A binder for this site must satisfy conflicting chemistry on a short stretch of helix. A charged arginine lies beside a bulky tryptophan, with a small polar serine and a nonpolar valine a turn away, so the partner has to cover hydrophobic surface without stranding polar groups. The target is the CRISPR-associated endoribonuclease Cas2 from Ferroacidibacillus organovorans, and the binder is a nanobody. All structures and binding effects described here are inferred by computation, not observed.

Target sequence: MAIGRSFYLICYDIRDQKRWRKCHKLLKSYGAPLQYSIFQCHLSKTTMSKLRWELSVIFAEEDSLLIAPIHDADVNRIVQWNVKNIIEKKEDRFKLF

Starting nanobody: EVQLLESGGGLVQPGGSLRLSCAASGRTSSINMMAWFRQAPGKERELVSEIYKVGMIFYADSVKGRFTISRDNSKNTLYLQMNSLKPEDTAVYYCNAMTLEDGIVDEYWGQGTLVTVSS

Predicted complex (target, then binder):
Amino acid sequence: MAIGRSFYLICYDIRDQKRWRKCHKLLKSYGAPLQYSIFQCHLSKTTMSKLRWELSVIFAEEDSLLIAPIHDADVNRIVQWNVKNIIEKKEDRFKLF
Amino acid sequence: EVQLLESGGGLVQPGGSLRLSCAASGRTSSINMMAWFRQAPGKERELVSEIYKVGMIFYADSVKGRFTISRDNSKNTLYLQMNSLKPEDTAVYYCNAMTLEDGIVDEYWGQGTLVTVSS
Repeated sequence: MAIGRSFYLICYDIRDQKRWRKCHKLLKSYGAPLQYSIFQCHLSKTTMSKLRWELSVIFAEEDSLLIAPIHDADVNRIVQWNVKNIIEKKEDRFKLF
Repeated sequence: EVQLLESGGGLVQPGGSLRLSCAASGRTSSINMMAWFRQAPGKERELVSEIYKVGMIFYADSVKGRFTISRDNSKNTLYLQMNSLKPEDTAVYYCNAMTLEDGIVDEYWGQGTLVTVSS
């Protein structure tokens, strides 16, 4: 029933380098980096809940986190310039098959 | 072991407010997260809100802006302030806690408190 996945931007500001590296490594198992401390992820609500738990184990009270869901209709409207791992909805790639 | 006891449920008219409480006892120092879940008749239990030890808070889309989760660590008590209540908020509300100790995660549930929103 809750099979749907949503795009998320995950932005973090972590004040300790050791915790920063742990967060970065964790997020690489869920998605792709866009900028130094910003990841894109395409996750179900259930998987996002698991990620929130795992982030809570890493984070300290002085750190900050933004998790921004992106509506499917807006994904291809995102202005992207010089981005290593672009955000896009992949359906367009199957038109020719 | 952690024990959870909810209170504050009741009957309220649409647009009204209620505050739920959940008193935690036992090995409360190991609690890493507390949450409210709810289950309406004939539906699956769903997450309402979470509050983590480090202060992160999450709200389900259906309640964001109307519900506020908070805790009082001196009383080991979790709260859910529910404003602008709607008939679709009718459910049994459950307190949930997840503990973390030496890498081991355990989960605990309260008995539930019934909230009915009806005119």

Numbering runs sequentially along each chain, with no antibody scheme. In the starting model, the target's W53 is surrounded by the binder's N32 and M33 from CDR1, Y52 from CDR2, and M98, L100 and V105 from CDR3. The target's R52 forms a salt bridge with binder E50 and lies against binder Y52 and F58. Mutations always refer to the binder, and each mutant is built from and compared with the running best, initially this starting design.

## Mutant 1: M33Y

Consider M33Y, which is predicted to hurt binding severely. Binder M33 rests against the target's W53, whereas the tyrosine mutant cannot be placed reliably on the target. A flexible methionine can mold itself to an indole ring, and a rigid aromatic may fit that space less well.

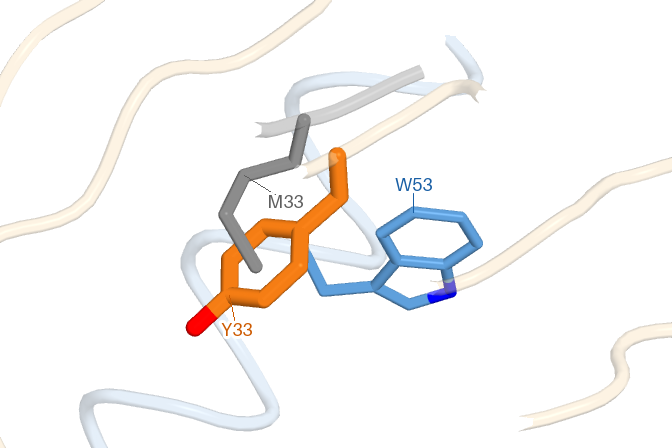
M33Y beside target W53, with the old side chain in gray, the new one in orange and the target in blue. Throughout, dashed lines are the polar contacts of just the one model drawn; a bond that most other predictions lack is treated as absent in the text.

## Mutant 2: N32L/E50T/Y52R

Taken together, N32L/E50T/Y52R appear in the model to disfavor binding strongly. No dependable complex emerges. The mutations remove N32's hydrogen bond to target S56 and E50's salt bridge, and put a positive charge where tyrosine lay against target R52. Any of these could be responsible.

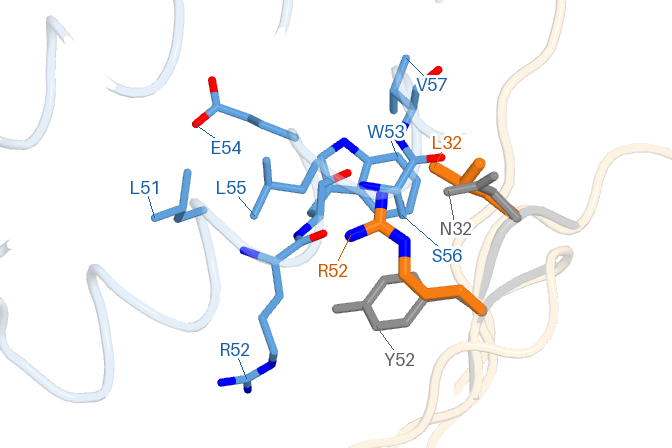
Y52R and N32L, laid onto the earlier pose, with target residues L51 through V57.

## Mutant 3: L100W

The affinity of L100W is estimated to be far below that of the running best. Binder L100 in CDR3 touches target W53 and V57, and with tryptophan the binding geometry becomes uncertain. Both residues are hydrophobic, so the likely difficulty is the size and shape of the ring system.

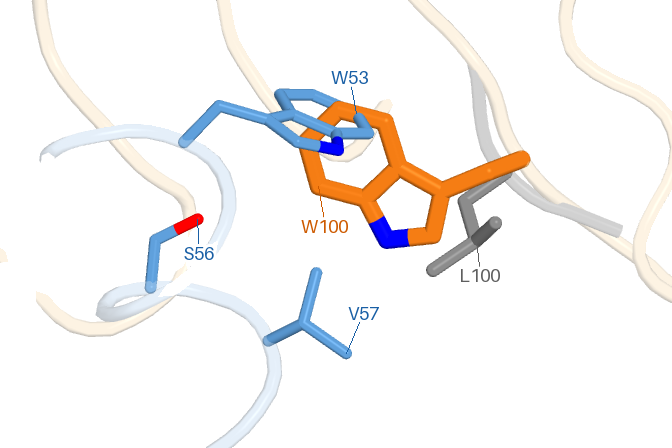
L100W, laid onto the earlier pose, with target W53, S56 and V57.

## Mutant 4: E50A/Y52W/L100R

E50A/Y52W/L100R is expected to lower affinity sharply. The model finds no convincing arrangement. Alanine cannot pair with target R52, arginine brings charge to the nonpolar contact with target W53 and V57, and the ring at binder position 52 grows. Their effects cannot be separated here.

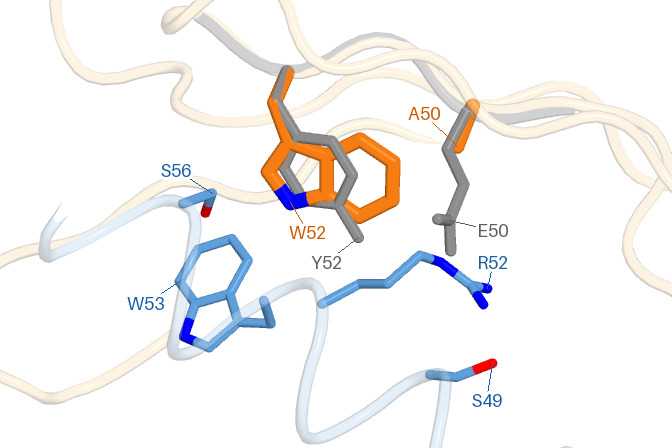
Y52W and E50A, laid onto the earlier pose, with target S49, R52, W53 and S56.

## Mutant 5: Y52F/F58A

Next comes Y52F/F58A, predicted to do great harm to binding. Both original CDR2 rings lie against target R52, whose flat guanidinium group suits aromatic neighbors. One loses its hydroxyl and the other disappears, which may explain why the complex is no longer well defined.

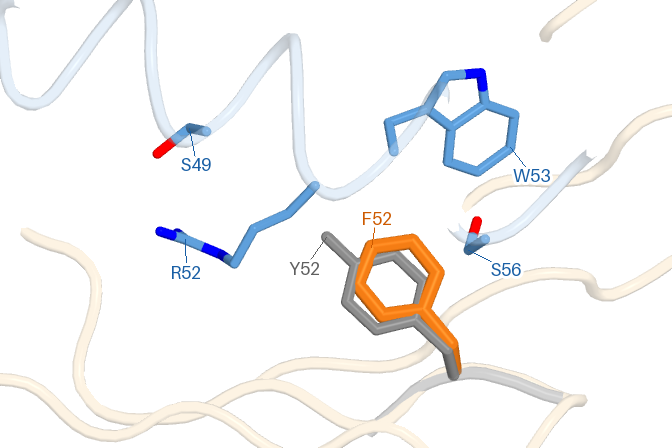
Y52F, laid onto the earlier pose, with target S49, R52, W53 and S56.

## Mutant 6: Y52L/T99A

As a pair, Y52L/T99A is computed to be strongly unfavorable. The mutant has no trustworthy placement. Binder Y52 spans target R52, W53 and S56, while T99 only grazes W53, so the lost aromatic face is the likelier cause.

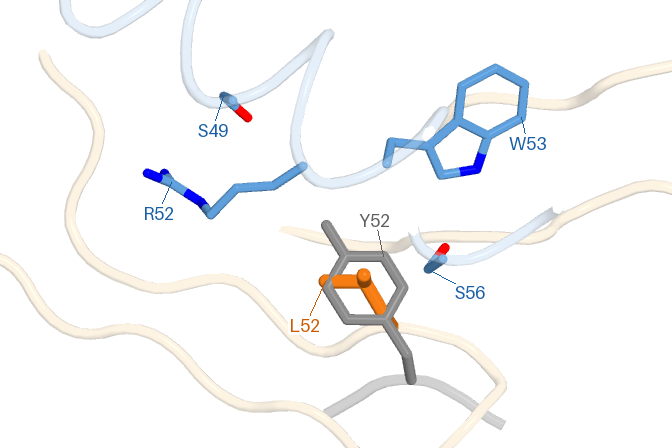
Y52L with target S49, R52, W53 and S56.

## Mutant 7: K53H/F58Y/L100G

For K53H/F58Y/L100G, estimated affinity falls well short of the running best. Its orientation on the target is unresolved. Binder K53 merely brushes target E61, and position 58 keeps a ring. Glycine, however, removes the side chain covering target W53 and V57 and may loosen CDR3, making it a plausible culprit.

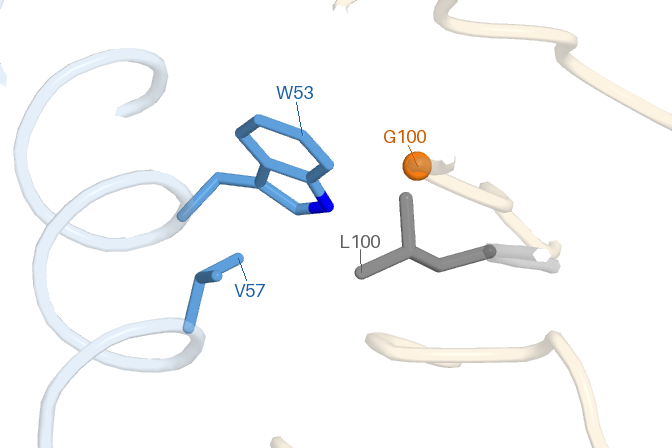
L100G with target W53 and V57.

## Mutant 8: Y52W/F58W/L100M

Y52W/F58W/L100M is expected to raise affinity. Binder W52 keeps the contacts with target R52 and S56 but trades W53 for L55, F59 and L65, a hydrophobic patch drawn from helix, loop and strand. Binder W58 still meets target R52, and M100 still covers W53 and V57.

Elsewhere, binder N32 gains a hydrogen bond to the backbone of target S56 and a contact with V57, while binder V54 and M56 leave S56. The larger indole at position 52 plausibly helps by reaching new nonpolar surface. Y52W also occurred in mutant 4, so it cannot secure the complex regardless of its companions. All three mutations enter the running best.

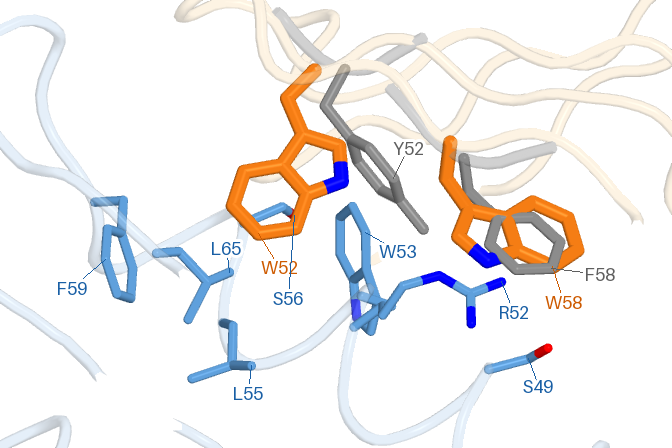
Y52W and F58W with target R52, W53, L55, S56, F59 and L65.

## Mutant 9: W52Y

Now take the reversion W52Y, which is predicted to weaken binding greatly. Tyrosine returns to target R52, W53 and S56 and gives up L55, F59 and L65. Binder N32 loses its added contacts, and V54 and M56 return to target S56. Binder M56 also reaches target L65, evidently without compensating. This single change shows that the tryptophan matters in the model, though it leaves the separate worth of W58 and M100 unknown.

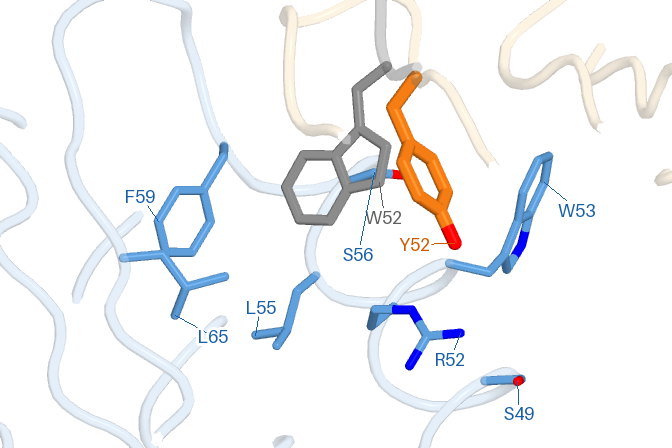
W52Y with target R52, W53, L55, S56, F59 and L65.

## Mutant 10: E50Q/M98L/M100Y

In combination, E50Q/M98L/M100Y is modelled as highly detrimental to binding. No clear docking survives. Glutamine retains glutamate's shape but lacks the charge that pairs with target R52, and both CDR3 methionines against target W53 become less adaptable residues. Either electrostatics or fit could account for the loss.

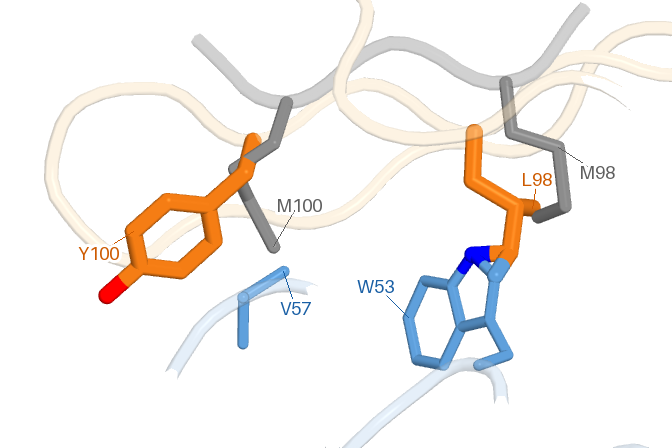
M100Y and M98L with target W53 and V57.

## Mutant 11: N32H

The estimated affinity of N32H exceeds that of the running best. Histidine keeps the contacts with target W53 and V57 but forfeits the hydrogen bonds to S56, including the one to its backbone. The contacts alone do not explain the gain. Perhaps a flat imidazole covers this surface better, while exposed hydrogen bonds contribute little because water competes for them. H32 is carried forward.

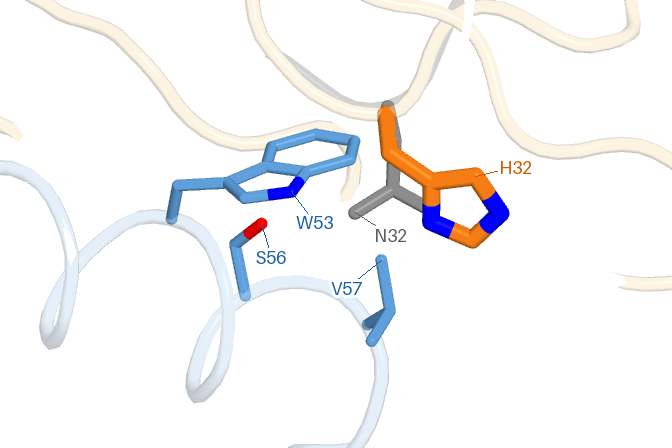
N32H with target W53, S56 and V57.

## Mutant 12: E107D

E107D is expected to lower affinity. Neither acid at this CDR3 position makes a lasting contact with the target, so the interface offers no explanation. Shortening the side chain might affect the loop's conformation. Glutamate stays.

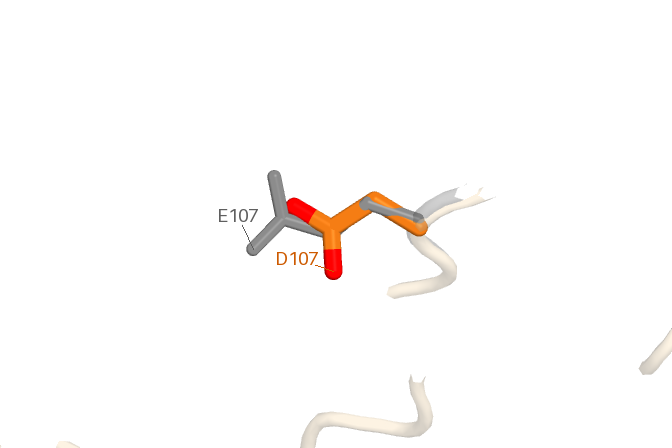
E107D, with no target residue close enough to be drawn.

## Mutant 13: T99A/V105P

Turn to T99A/V105P, which is predicted to help binding. Binder position 99 skims target W53 before and after, and P105 touches that ring less than valine did. With no added contact to explain the result, one possibility is that proline stiffens CDR3 in a useful shape. Neither mutation is tested alone, and both join the running best.

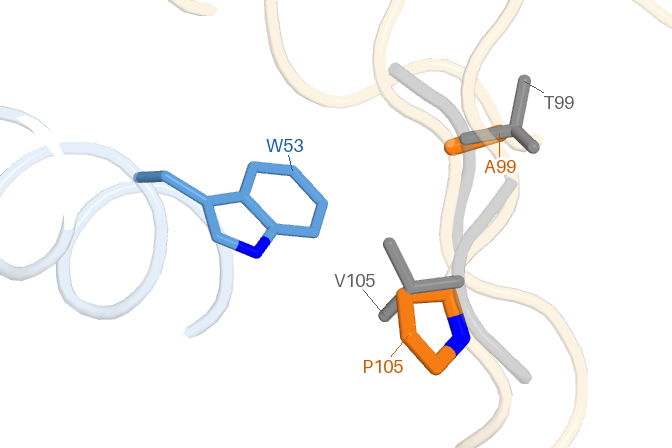
V105P and T99A with target W53.

## Mutant 14: M33F/W52M

Jointly, M33F/W52M is computed to disfavor binding heavily. The binder no longer settles in a credible position. A rigid ring replaces the methionine against target W53, and a slender chain replaces the indole that stretched from target R52 to L55, F59 and L65. Methionine is hydrophobic but probably too narrow to cover that span.

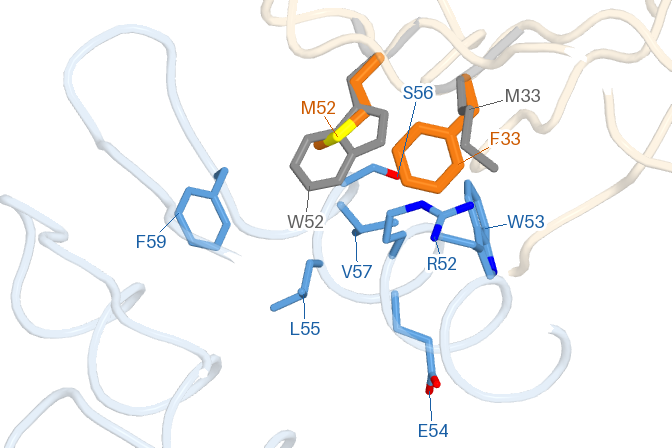
W52M and M33F, laid onto the earlier pose, with target R52 through V57 and F59.

## Mutant 15: W52H/V54A/W58F

Affinity for W52H/V54A/W58F is estimated at far less than that of the running best. All three CDR2 side chains shrink, and the modelled complex becomes unreliable. Coverage is presumably lost over the hydrophobic patch, over target R52, and at the target's loop residues A60 and E61, where binder V54 now sits.

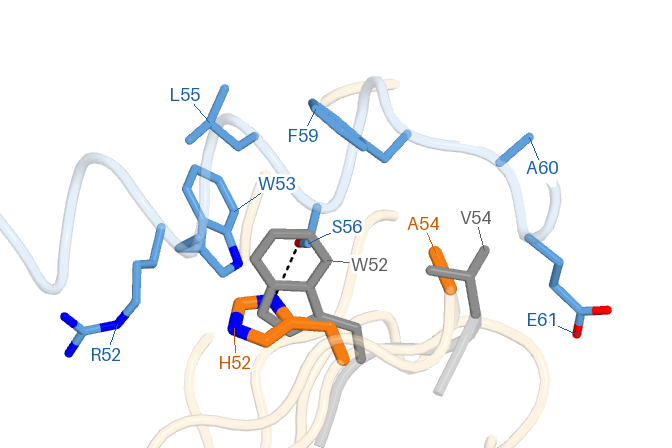
W52H and V54A with target R52, L55, F59, A60 and E61.

## Mutant 16: M33F/V54Y/A99Y

M33F/V54Y/A99Y is expected to reduce affinity. Binder F33 still meets target W53 and Y54 still meets A60 and E61, but Y99 has no steady partner. Binder P105 closes in on target W53 as H32 loses it, suggesting that the added bulk rearranges the contacts around the indole. Because a defined complex persists with F33, W52M becomes the stronger suspect in mutant 14.

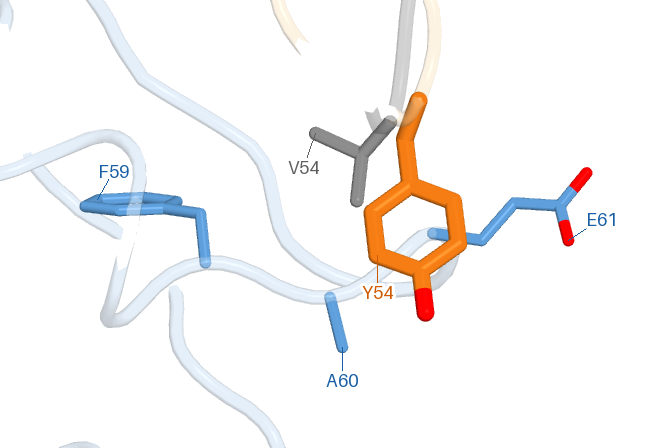
V54Y with target F59, A60 and E61.

## Mutant 17: W52F/V54P/M100L

Consider W52F/V54P/M100L, predicted to impair binding drastically. No well-supported placement is found. Phenylalanine offers less surface than tryptophan to the target's hydrophobic patch, and proline may distort CDR2 beside target A60 and E61. Leucine at position 100 contacted target W53 and V57 in the starting design, so it is the least obvious cause.

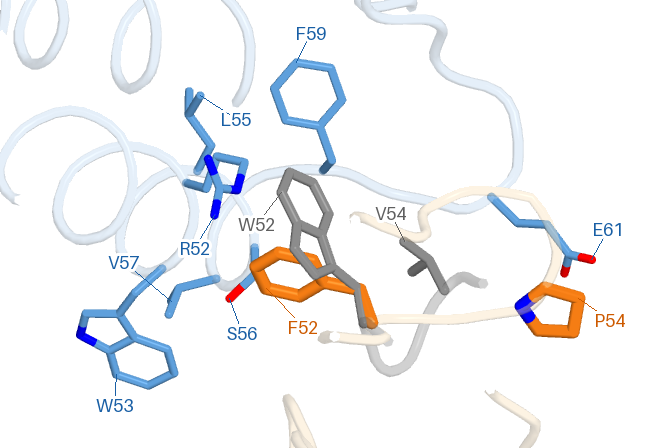
W52F and V54P, laid onto the earlier pose, with target R52, L55, S56, F59 and E61.

## Mutant 18: W52Y/M100F

Together, W52Y/M100F appears by computation to disfavor binding strongly. W52Y was already costly in mutant 9, but there the complex remained defined, and here it does not. The ring introduced against target W53 and V57 may add to the damage, although the backgrounds also differ.

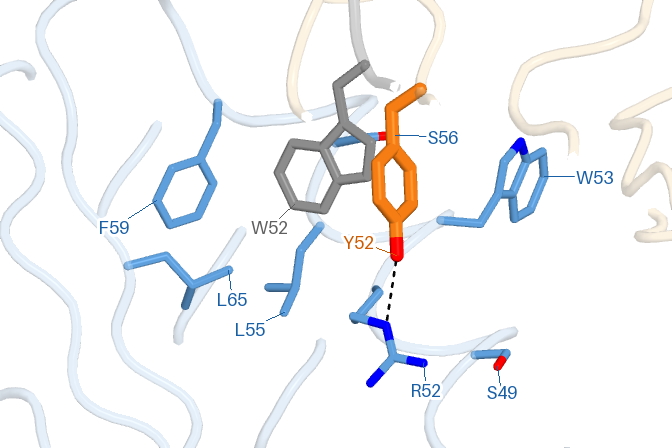
W52Y with target R52, W53, L55, S56, F59 and L65.

## The design and its site

The best design overall is mutant 13, which carries N32H/Y52W/F58W/T99A/L100M/V105P relative to the start. It is predicted to bind far better than the starting nanobody, and its interface is modelled with confidence.

Final nanobody: EVQLLESGGGLVQPGGSLRLSCAASGRTSSIHMMAWFRQAPGKERELVSEIWKVGMIWYADSVKGRFTISRDNSKNTLYLQMNSLKPEDTAVYYCNAMAMEDGIPDEYWGQGTLVTVSS

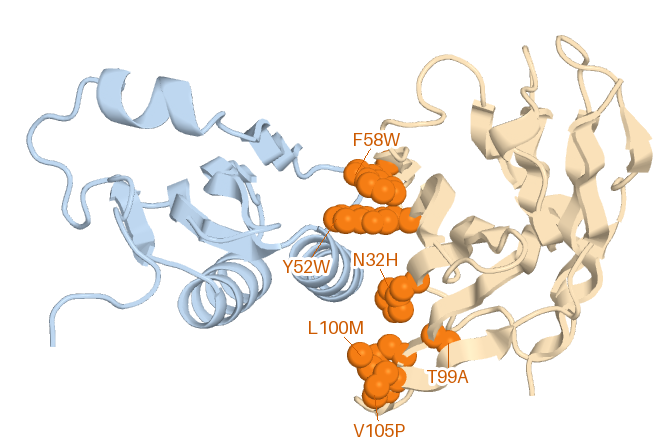
The whole final complex, with the target in pale blue, the binder in pale orange and the side chains that differ from the start as orange spheres.

The predictions most clearly favor tryptophan at binder position 52, where it links target R52 and S56 to the hydrophobic patch of L55, F59 and L65. Every mutant that replaces it with something smaller fares much worse, though only tyrosine is tested alone. Around target R52, the favored designs keep an acid at binder position 50 and an aromatic ring at 58, neither of which is probed in isolation. Binder V54 supplies a compact contact with the target's A60 and E61.

Around target W53 and V57, the predictions favor histidine at binder position 32 and flexible, nonpolar methionines at 33, 98 and 100, with A99 and P105 as a pair in CDR3 and E107 left in place. They argue against aromatic rings at 33 or 100, against charge or glycine at 100, and against neutralizing E50, although much of that evidence comes from combined mutations. In these models, the site wants broad aromatic surface around its arginine and hydrophobic patch, and mostly pliable side chains around its own tryptophan.